# Side-chain changes at the interface between a nanobody and a DUF433 protein

A helical tyrosine, with the binder's CDR2 loop gathered around it, marks this site on a bacterial DUF433 domain-containing protein. The binder is a nanobody (VHH) of 119 residues. All structures and shifts in binding described here are computational predictions, untested by experiment.

Target sequence: MTIVESTQEVPLTVTPDGTIRITGSRVSLDSVIYHYRHGATAEEIALRFPGLRLADIHSCISYCLNHQEEVDDYLANRERSAAALRERISTDPLQQQGVNEMRERIKARQADCGEMP

Starting nanobody: EVQLVESGGGLVKPGGSLRLSCAASGFTFSGRLLFWFRQAPGKEREFVSAIAFSGITNYADSVKGRFTISRDNAKNSLYLQMNSLRAEDTAVYYCVTNPIPGYPDAAYWGQGTLVTVSS

A model of the two together, with the target as the first chain:
């Protein structure tokens, strides 16, 4: 009996800022899986994100279905971070000011971080 | 408390190999993105590699093909296999996690392990 073995490169990459994206695009794993889990076909996802190849969308969905627990943990961690930020902004005007100040400090740090010890 | 401890650094000749390890305590690696960063003297910290799931990885162009990142969630450990080492790989190597929920700019960083590549 011959067992068919396949090696499949996953069209996903982890960016240094901690996002999983479809390789070669700015589209996040979160966006693709959100639409898939809400009933979109791979073809419908391709229409929403026209820079993605249909084959890459199918490969992404297949990979995520085979690693559901890890994908769920990843997405849950990202949702907790986003929910915490939304709650701080919606309930505290000073927090909205603080978020804007943090964004400005991040920009300033990025400009200043050309030389590190 | 959350703690990341790197090990496996040392002195190695050009062309040699080292394997770095990082052990976590106070939390589990499951569901987290894991990174290696490095900092050479006089330079800013730079991205080396990242891993999320088996098969989902990224490497800086300068190390691609020579370094391999891996993880073992059961041992709560992250690894970096470094082959064909060059003098420019000399740096302190840091283990890094994705941000804690609610603090998107904060990542946990280990104290680092020194890798020196010298004749």
């Amino acid at each position: 009996m011959t067992i068919v073995e396949s090696t499949q490169e996953v069209p996903l990459t982890v960016t240094p800022d901690g996002t999983i994206r479809i390789t070669g695009s700015r589209v996040s794993l979160d966006s693709v899986i959100y639409h898939y889990r809400h009933g979109a076909t791979a073809e419908e996802i391709a229409l929403r994100f026209p820079g993605l190849r249909l084959a890459d969308i199918h490969s992404c969905i297949s990979y995520c279905l085979n690693h559901q627990e890890e994908v769920d943990d990843y997405l849950a961690n990202r949702e907790r971070s986003a929910a915490a930020l939304r709650e701080r902004i919606s309930t505290d005007p000073l927090q909205q000011q603080g978020v804007n100040e943090m964004r400005e400090r991040i920009k300033a740090r990025q400009a200043d971080c050309g030389e590190m010890p | 408390e959350v703690q990341l401890v790197e090990s496996g650094g040392g002195l190695v000749k050009p062309g040699g190999s080292l394997r770095l390890s990082c052990a976590a305590s106070g939390f589990t690696f499951s569901g987290r993105l894991l990174f290696w960063f490095r900092q050479a003297p006089g330079k800013e910290r730079e991205f080396v590699s990242a891993i999320a799931f088996s098969g989902i990885t990224n490497y800086a162009d300068s190390v691609k093909g020579r370094f391999t990142i891996s993880r073992d969630n059961a041992k709560n450990s992250l690894y970096l296999q470094m082959n064909s080492l060059r003098a420019e790989d000399t740096a302190v190597y840091y283990c890094v996690t994705n941000p804690i929920p609610g603090y998107p700019d904060a990542a946990y960083w280990g104290q680092g392990t020194l890798v020196t590549v010298s004749s």

Numbering is sequential along each chain and follows no antibody scheme. At the start, that tyrosine, target Tyr63, meets binder Phe53, Ser54 and Ile56. Binder Leu33, Phe35, Phe47 and Asn58 line the target's strands and loop from Val14 to Ile20, while CDR1 hydrogen-bonds to target Asp73 and Asn77. Each round changes the binder, starting from the best design so far, and is judged against that design.

## CDR1 and CDR2 along the helix and strands

Round 1 combines p.Gly31Arg/p.Ala107Gly, in CDR1 and CDR3, and ranks better. Gly31 offers only a backbone hydrogen bond to target Asn77, whereas Arg31 lies against an acidic patch of target Glu69, Glu70 and Asp73, forming salt bridges with Glu69 and Asp73. Position 107 has no stable contact before or after. Binder Ser30 loses its hydrogen bond to target Asp73, but binder Pro101 now meets target Asp17, and binder Asp105 pairs with target Arg88. Charge complementarity is a plausible explanation, although neither change is tested alone. Both are carried forward.

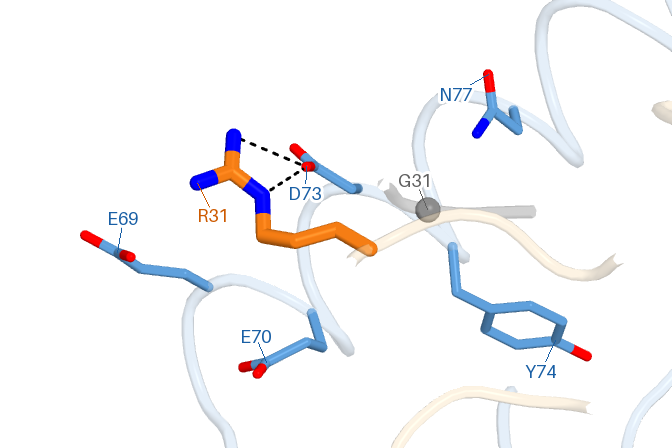
The p.Gly31Arg change, with the old residue in gray, the new side chain in orange, and target Glu69, Glu70, Asp73 and Asn77 in blue. Here and below, any dashes link polar atoms that lie close in one sampled model; the text follows the consensus of the predictions, so the two can differ.

In round 2, p.Ile56Met in CDR2 is predicted to boost binding and is kept. Isoleucine touches target Leu12 and Tyr63, while methionine retains only Leu12. Binder Ser54 loses a hydrogen bond to target His67, but binder Phe37, Pro99 and Ile100 gain contacts with target Pro16, Gly18 and Ser81, respectively. Removing a branch next to the backbone may let the wider interface settle more closely.

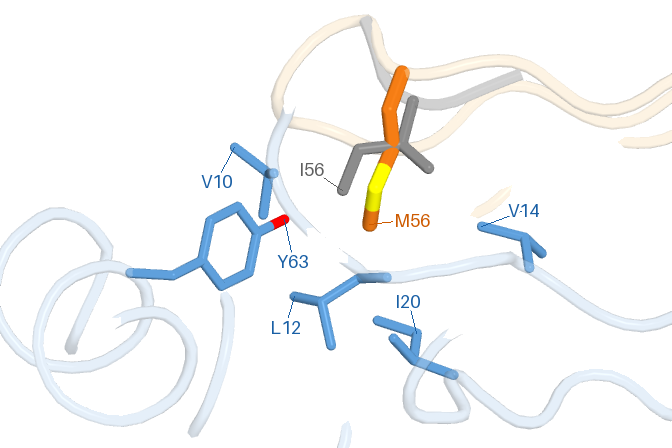
The p.Ile56Met change beside target Leu12, Val14 and Tyr63.

Round 3 makes p.Phe35Trp in CDR1, which ranks far worse. Tryptophan preserves the phenylalanine's contacts with target Val14 and Gly18 and adds a hydrogen bond to the backbone of target Thr15, while binder Met56 reaches target Tyr63. These gains do not explain the result. The larger ring may simply fit poorly so close to the target's backbone.

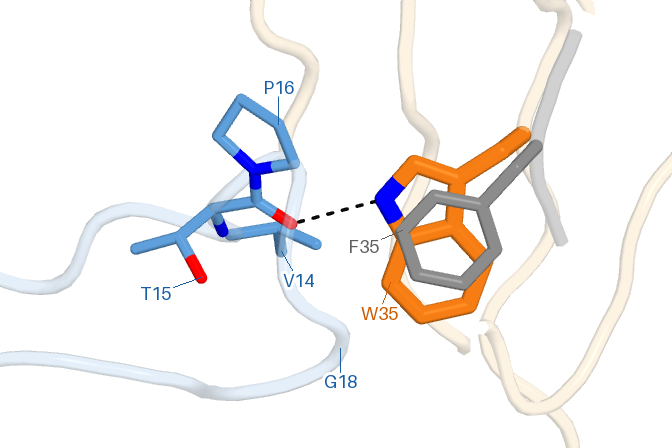
The p.Phe35Trp change against target Val14, Thr15, Pro16 and Gly18.

## Around the Leu12 to Gly18 segment of the target

With p.Pro101Trp in CDR3, round 4 is predicted to diminish binding greatly. Proline rests against target Asp17, whereas tryptophan contacts target Arg105. Binder Tyr103 also picks up target Met102, and binder Met56 adds target Val10 and Tyr63. The new partners suggest that CDR3 sits differently once it loses the backbone restraint of proline.

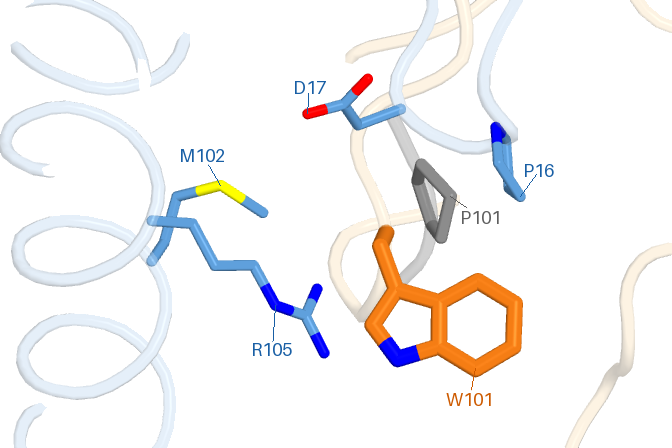
The p.Pro101Trp change with target Pro16, Asp17, Met102 and Arg105.

Round 5 introduces p.Met56Leu in CDR2, and the variant ranks better, becoming the best design so far. Both side chains lie against target Leu12, so the contacts alone do not account for the gain. Leucine has fewer rotatable bonds than methionine and may provide similar hydrophobic packing at a lower cost in flexibility.

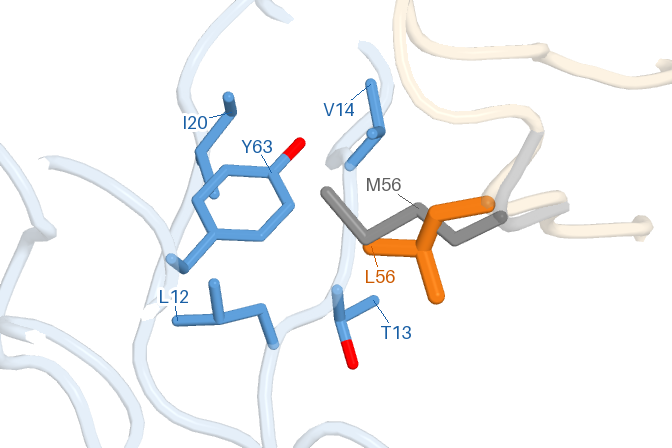
The p.Met56Leu change near target Leu12, Thr13 and Tyr63.

The nearby CDR2 change p.Asn58Arg ranks far worse in round 6. Asn58 hydrogen-bonds to the backbone of target Val14, and with arginine there the nanobody cannot be placed reliably on the target. A short amide suits an exposed strand backbone, and a long, charged side chain probably cannot reproduce that geometry.

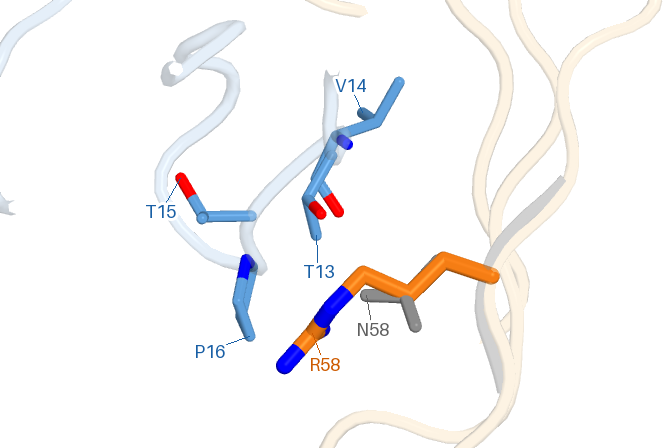
The p.Asn58Arg variant laid onto the earlier design's pose, near target Thr13, Val14, Thr15 and Pro16.

## CDR1 and CDR3 at the target's helices and loop

In round 7, the CDR1 change p.Arg32Ile is predicted to diminish binding sharply. Arg32 lies against target Asn77, which isoleucine only grazes. Contacts also disappear between binder Arg31 and target Glu69, binder Phe37 and target Pro16, and binder Phe53 and target His67. A shorter, nonpolar side chain seems a poor match for this polar stretch of helix.

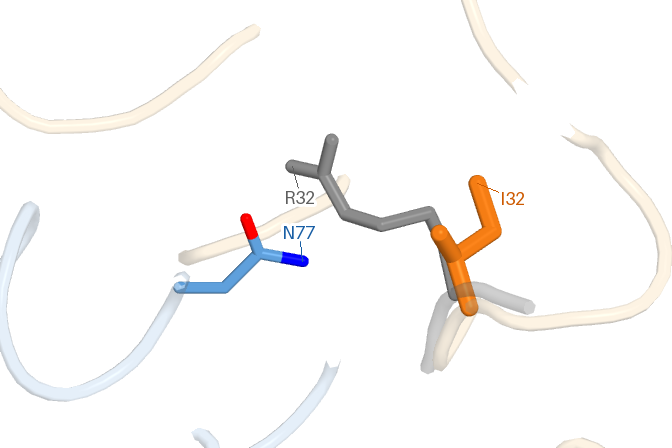
The p.Arg32Ile change opposite target Asn77.

Round 8 pairs p.Phe35Arg/p.Pro99Met, in CDR1 and CDR3, and ranks far worse. Phe35 covers target Val14 and Gly18, and Pro99 also meets Gly18. The variant has no dependable binding arrangement. Burying a charge and loosening CDR3 are both possible causes, and this round cannot separate them.

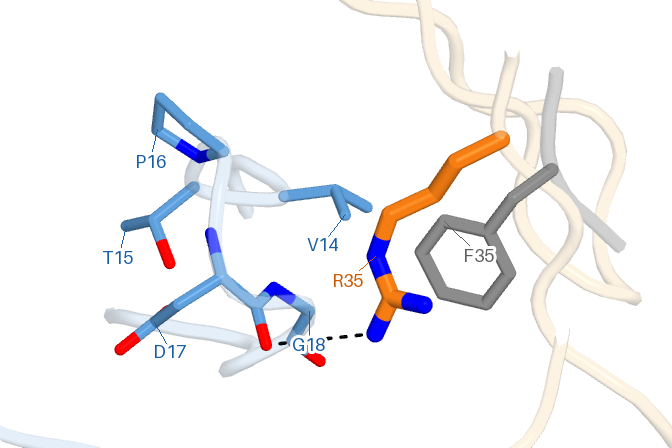
The p.Phe35Arg change beside the target segment from Val14 to Gly18.

Round 9, p.Tyr103His in CDR3, ranks worse. Tyrosine spans target Leu85, Arg88, Ile89 and Gln95 and hydrogen-bonds to Gln95, while histidine keeps only Leu85. The smaller, more polar ring apparently lacks the reach to cover this partly hydrophobic surface and engage the glutamine as well.

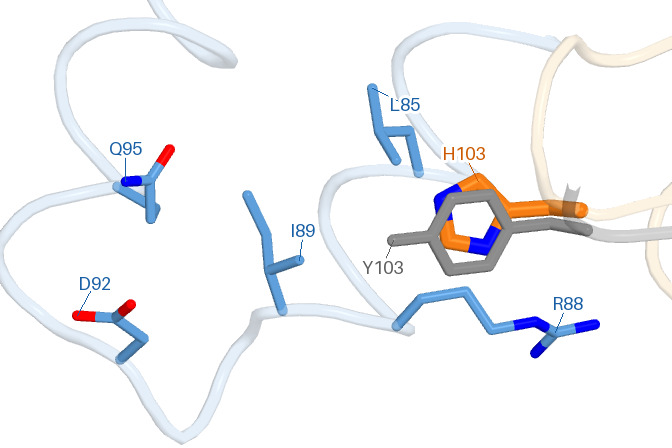
The p.Tyr103His change among target Leu85, Arg88, Ile89, Asp92 and Gln95.

For p.Arg32Asn in CDR1, round 10 predicts greatly diminished binding. Asparagine replaces the arginine's packing against target Asn77 with a hydrogen bond, while binder Tyr103 loses its hydrogen bond to target Gln95. Polarity alone thus seems insufficient at position 32, where arginine's length or charge may matter.

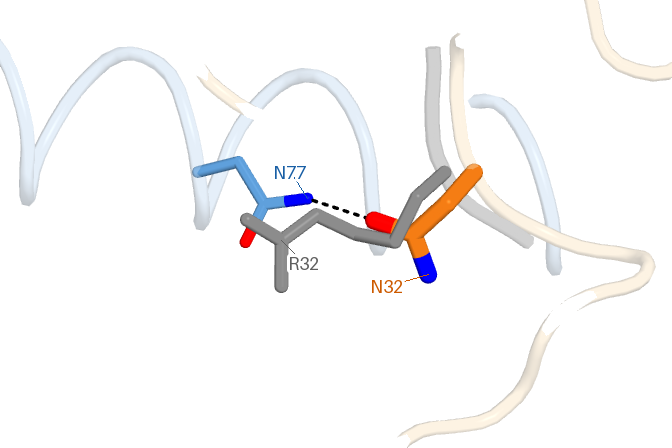
The p.Arg32Asn change next to target Asn77.

## CDR2 packing and the flanking loops

Round 11 applies p.Leu56Val/p.Pro99Ile, in CDR2 and CDR3, and the pair ranks far worse. Val56 keeps target Leu12 and adds Thr13 and Tyr63, while position 99 trades target Gly18 for Asp17. Binder Phe53 exchanges target His67 for Tyr74, and binder Leu33 gains target Gly18. Binder Arg31 and Phe37 lose target Glu70 and Pro16, respectively. Either change could drive this redistribution of contacts.

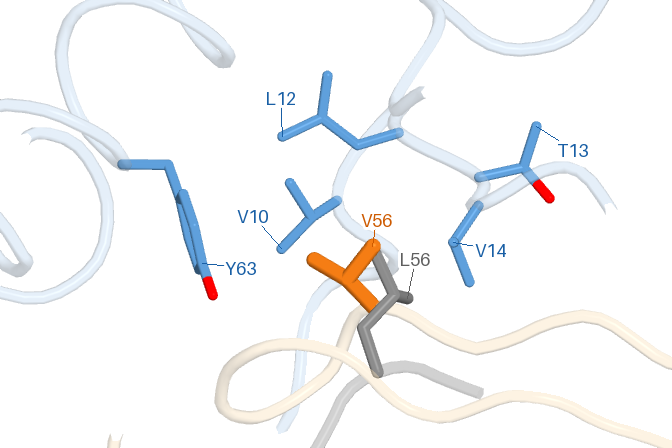
The p.Leu56Val change with target Leu12, Thr13 and Tyr63.

In round 12, p.Pro101Tyr/p.Tyr103Leu is predicted to diminish binding severely. The original CDR3 residues contact target Asp17 and the surface from Leu85 to Gln95, respectively, and no trustworthy complex emerges without them. Loss of the proline's rigidity, of the tyrosine's ring and hydroxyl, or of both may be responsible.

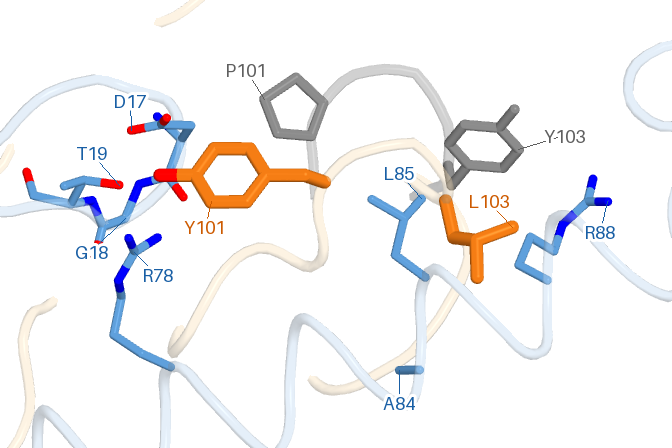
The p.Pro101Tyr/p.Tyr103Leu variant superposed on the earlier design's pose, with target Asp17, Gly18, Leu85 and Arg88.

The CDR2 and CDR3 pair p.Leu56Ile/p.Asp105Glu ranks far worse in round 13. Ile56 touches target Tyr63 as well as Leu12, and Glu105 lies against target Arg88 with the salt bridge preserved. Binder Leu33 gains target Gly18, but binder Phe37, Phe53 and Pro99 lose target Pro16, His67 and Gly18, respectively. Rounds 2 and 5 suggest that isoleucine contributes to the decline, while the effect of the longer acid remains unresolved.

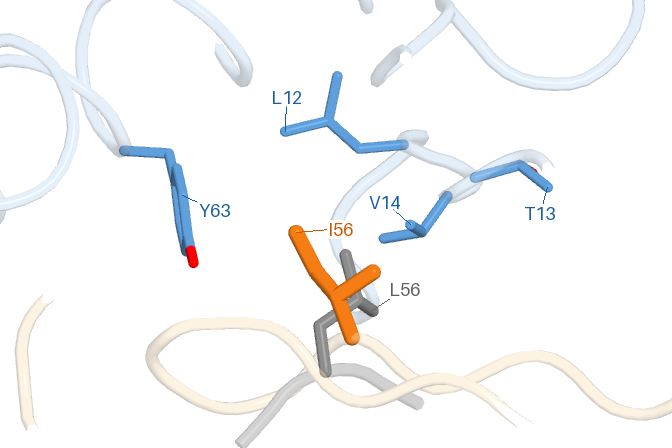
The p.Leu56Ile change alongside target Leu12, Val14 and Tyr63.

Round 14 brings p.Arg31Gly/p.Tyr103Gly, in CDR1 and CDR3, and is predicted to diminish binding greatly. Gly31 only brushes the target helix where arginine forms salt bridges, and Gly103 keeps just a faint contact with target Arg88. The nanobody shifts, losing the salt bridge from its Asp105 and the contacts of its Phe37 and Phe53 with target Pro16 and His67. Binder Leu33 and Phe53 gain target Gly18 and Tyr74, which apparently cannot make up for the missing side chains.

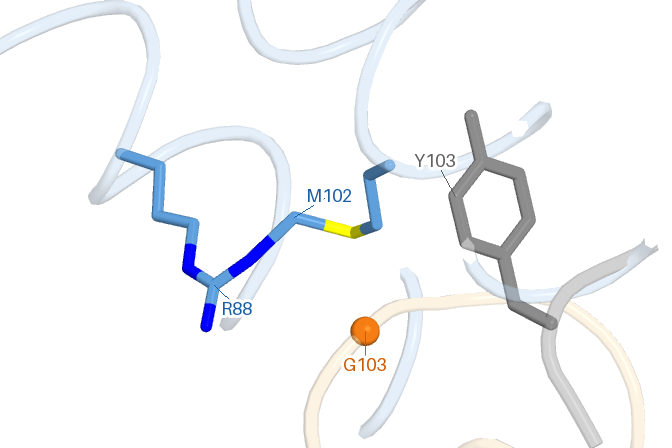
The p.Tyr103Gly change, with the old binder laid onto the new pose, near target Arg88 and Met102.

In round 15, p.Phe53Lys in CDR2 ranks far worse. Phenylalanine nestles among target Ile20, Tyr63, His67, Glu70 and Val71, whereas the lysine variant's position on the target is uncertain. Despite the nearby glutamate, this patch is largely nonpolar or aromatic and probably suits a ring better than a flexible cation.

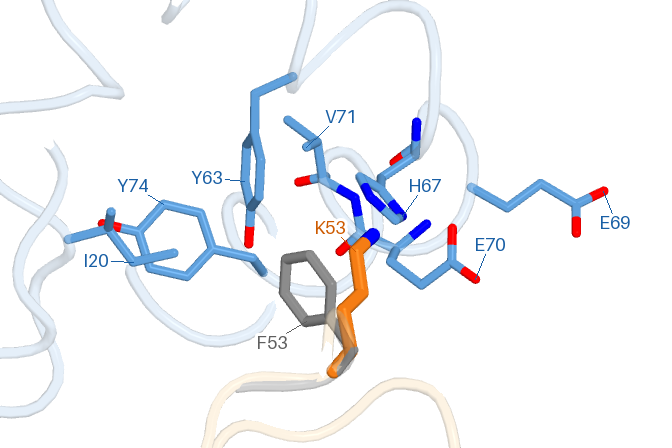
The p.Phe53Lys variant overlaid on the earlier design's pose, among target Ile20, Tyr63, His67, Glu70 and Val71.

## The loops facing target Asp17, Asn77 and Arg88

Round 16 alters CDR3 with p.Pro101Asn/p.Asp105Trp, and predicted binding is much diminished. Pro101 meets target Asp17 and Asp105 pairs with target Arg88, but the variant's model is too uncertain to assign contacts. Asparagine frees the backbone and tryptophan cannot form a salt bridge, so either could contribute.

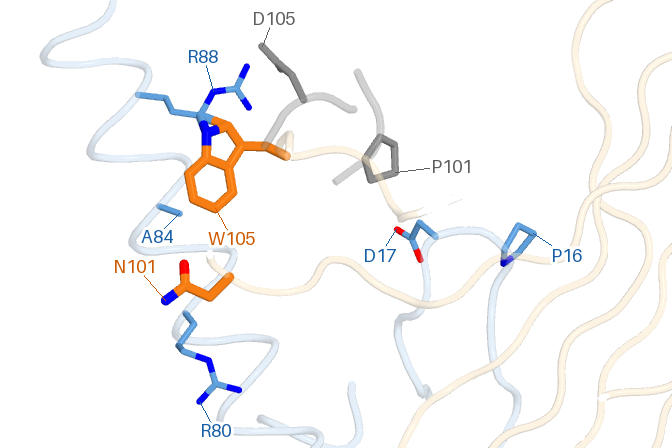
The p.Pro101Asn/p.Asp105Trp changes with target Asp17, Arg80, Ala84 and Arg88.

With p.Arg32Gln/p.Pro101His, in CDR1 and CDR3, round 17 ranks far worse. The original residues touch target Asn77 and Asp17, respectively, and the variant finds no convincing placement. Other changes at each position fare poorly alone, so both the lost arginine and the lost proline may matter.

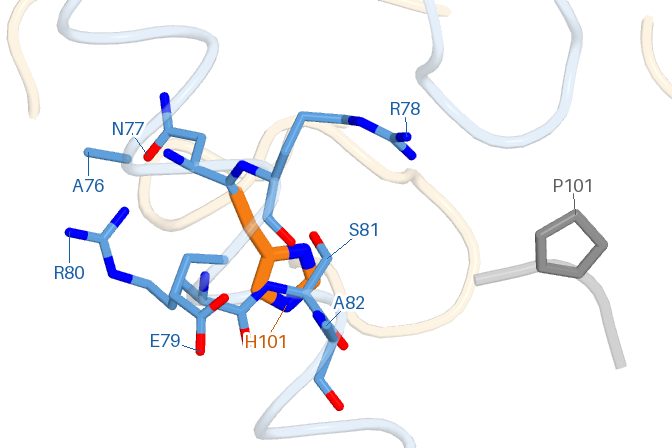
The p.Pro101His change, with the variant laid onto the earlier design's pose, beside target Ala76 through Ala82.

Round 18 makes p.Arg32Val in CDR1, which is predicted to diminish binding strongly. Unlike arginine, which reaches target Asn77, valine holds no lasting contact. Binder Leu33 gains target Gly18 as binder Pro99 loses it, and binder Tyr103 parts from target Gln95, hydrogen bond included. As with isoleucine and asparagine, a shorter, neutral residue here seems to unsettle distant parts of the interface.

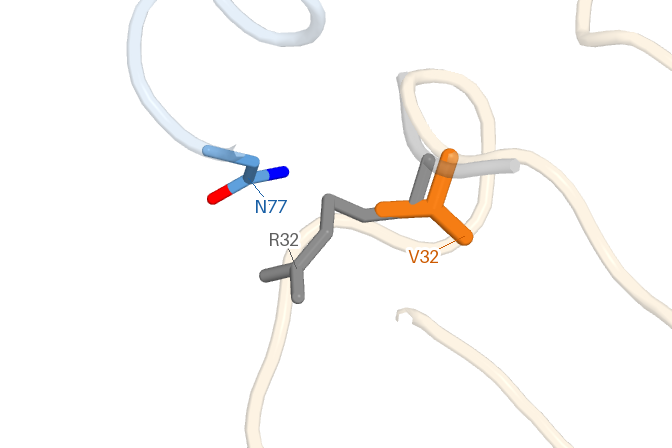
The p.Arg32Val change across from target Asn77.

In round 19, the CDR3 pair p.Pro101Arg/p.Asp105Trp ranks far worse. Arginine could in principle pair with target Asp17, which the proline touches, but no reliable complex is predicted. The variant gives up both the proline's restraint and the aspartate's salt bridge to target Arg88. Because round 16 also removes both, their separate roles stay unresolved.

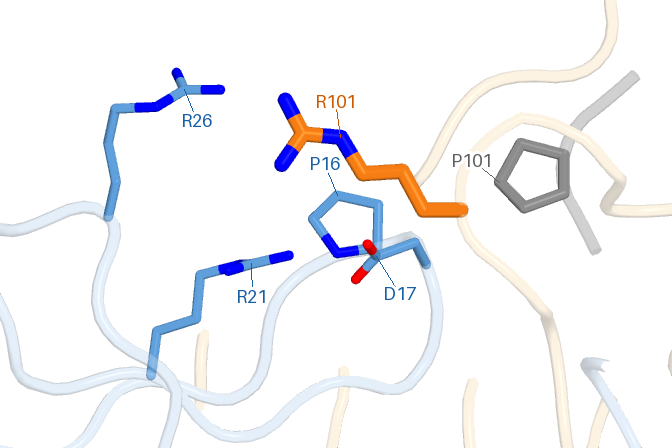
The p.Pro101Arg change, with the variant superposed on the earlier design's pose, near target Pro16, Asp17, Arg21 and Arg26.

## The interface as a whole

The best design overall comes from round 5 and carries p.Gly31Arg/p.Ile56Leu/p.Ala107Gly. It ranks far better than the starting nanobody, and its interface is predicted with confidence.

Final nanobody: EVQLVESGGGLVKPGGSLRLSCAASGFTFSRRLLFWFRQAPGKEREFVSAIAFSGLTNYADSVKGRFTISRDNAKNSLYLQMNSLRAEDTAVYYCVTNPIPGYPDAGYWGQGTLVTVSS

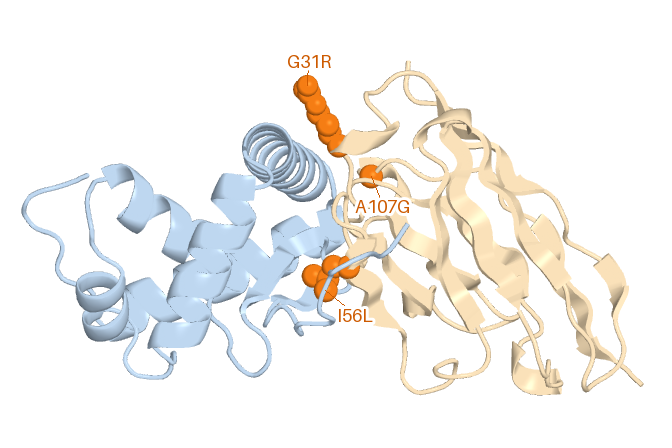
The whole final complex, with the target in pale blue, the binder in pale orange and the side chains that differ from the start as orange spheres.

In CDR1, the predictions favor arginine at position 31 facing target Glu69 and Asp73, although its benefit is seen only together with binder Gly107. They also favor the long Arg32 against target Asn77, and phenylalanine over tryptophan at position 35 against target Val14 and Gly18. Framework Phe37 and Phe47 cover target Pro16.

In CDR2, they favor aromatic Phe53 in the patch around target Tyr63, the short amide of Asn58 at the backbone of target Val14, and leucine at position 56 against target Leu12, ahead of methionine and then isoleucine. In CDR3, they favor Pro101 beside target Asp17 and Tyr103 reaching from target Leu85 to Gln95. Binder Pro99 and the acidic Asp105, which pairs with target Arg88, appear worth keeping, though they are changed only in combinations.

The predictions disfavor positive charge at binder positions 53 and 58, shorter side chains at 32 and 103, and bulky replacements at 35 and 101. An added contact or hydrogen bond does not by itself improve predicted binding, which appears to depend more on side chains that fit locally while leaving the rest of the interface seated.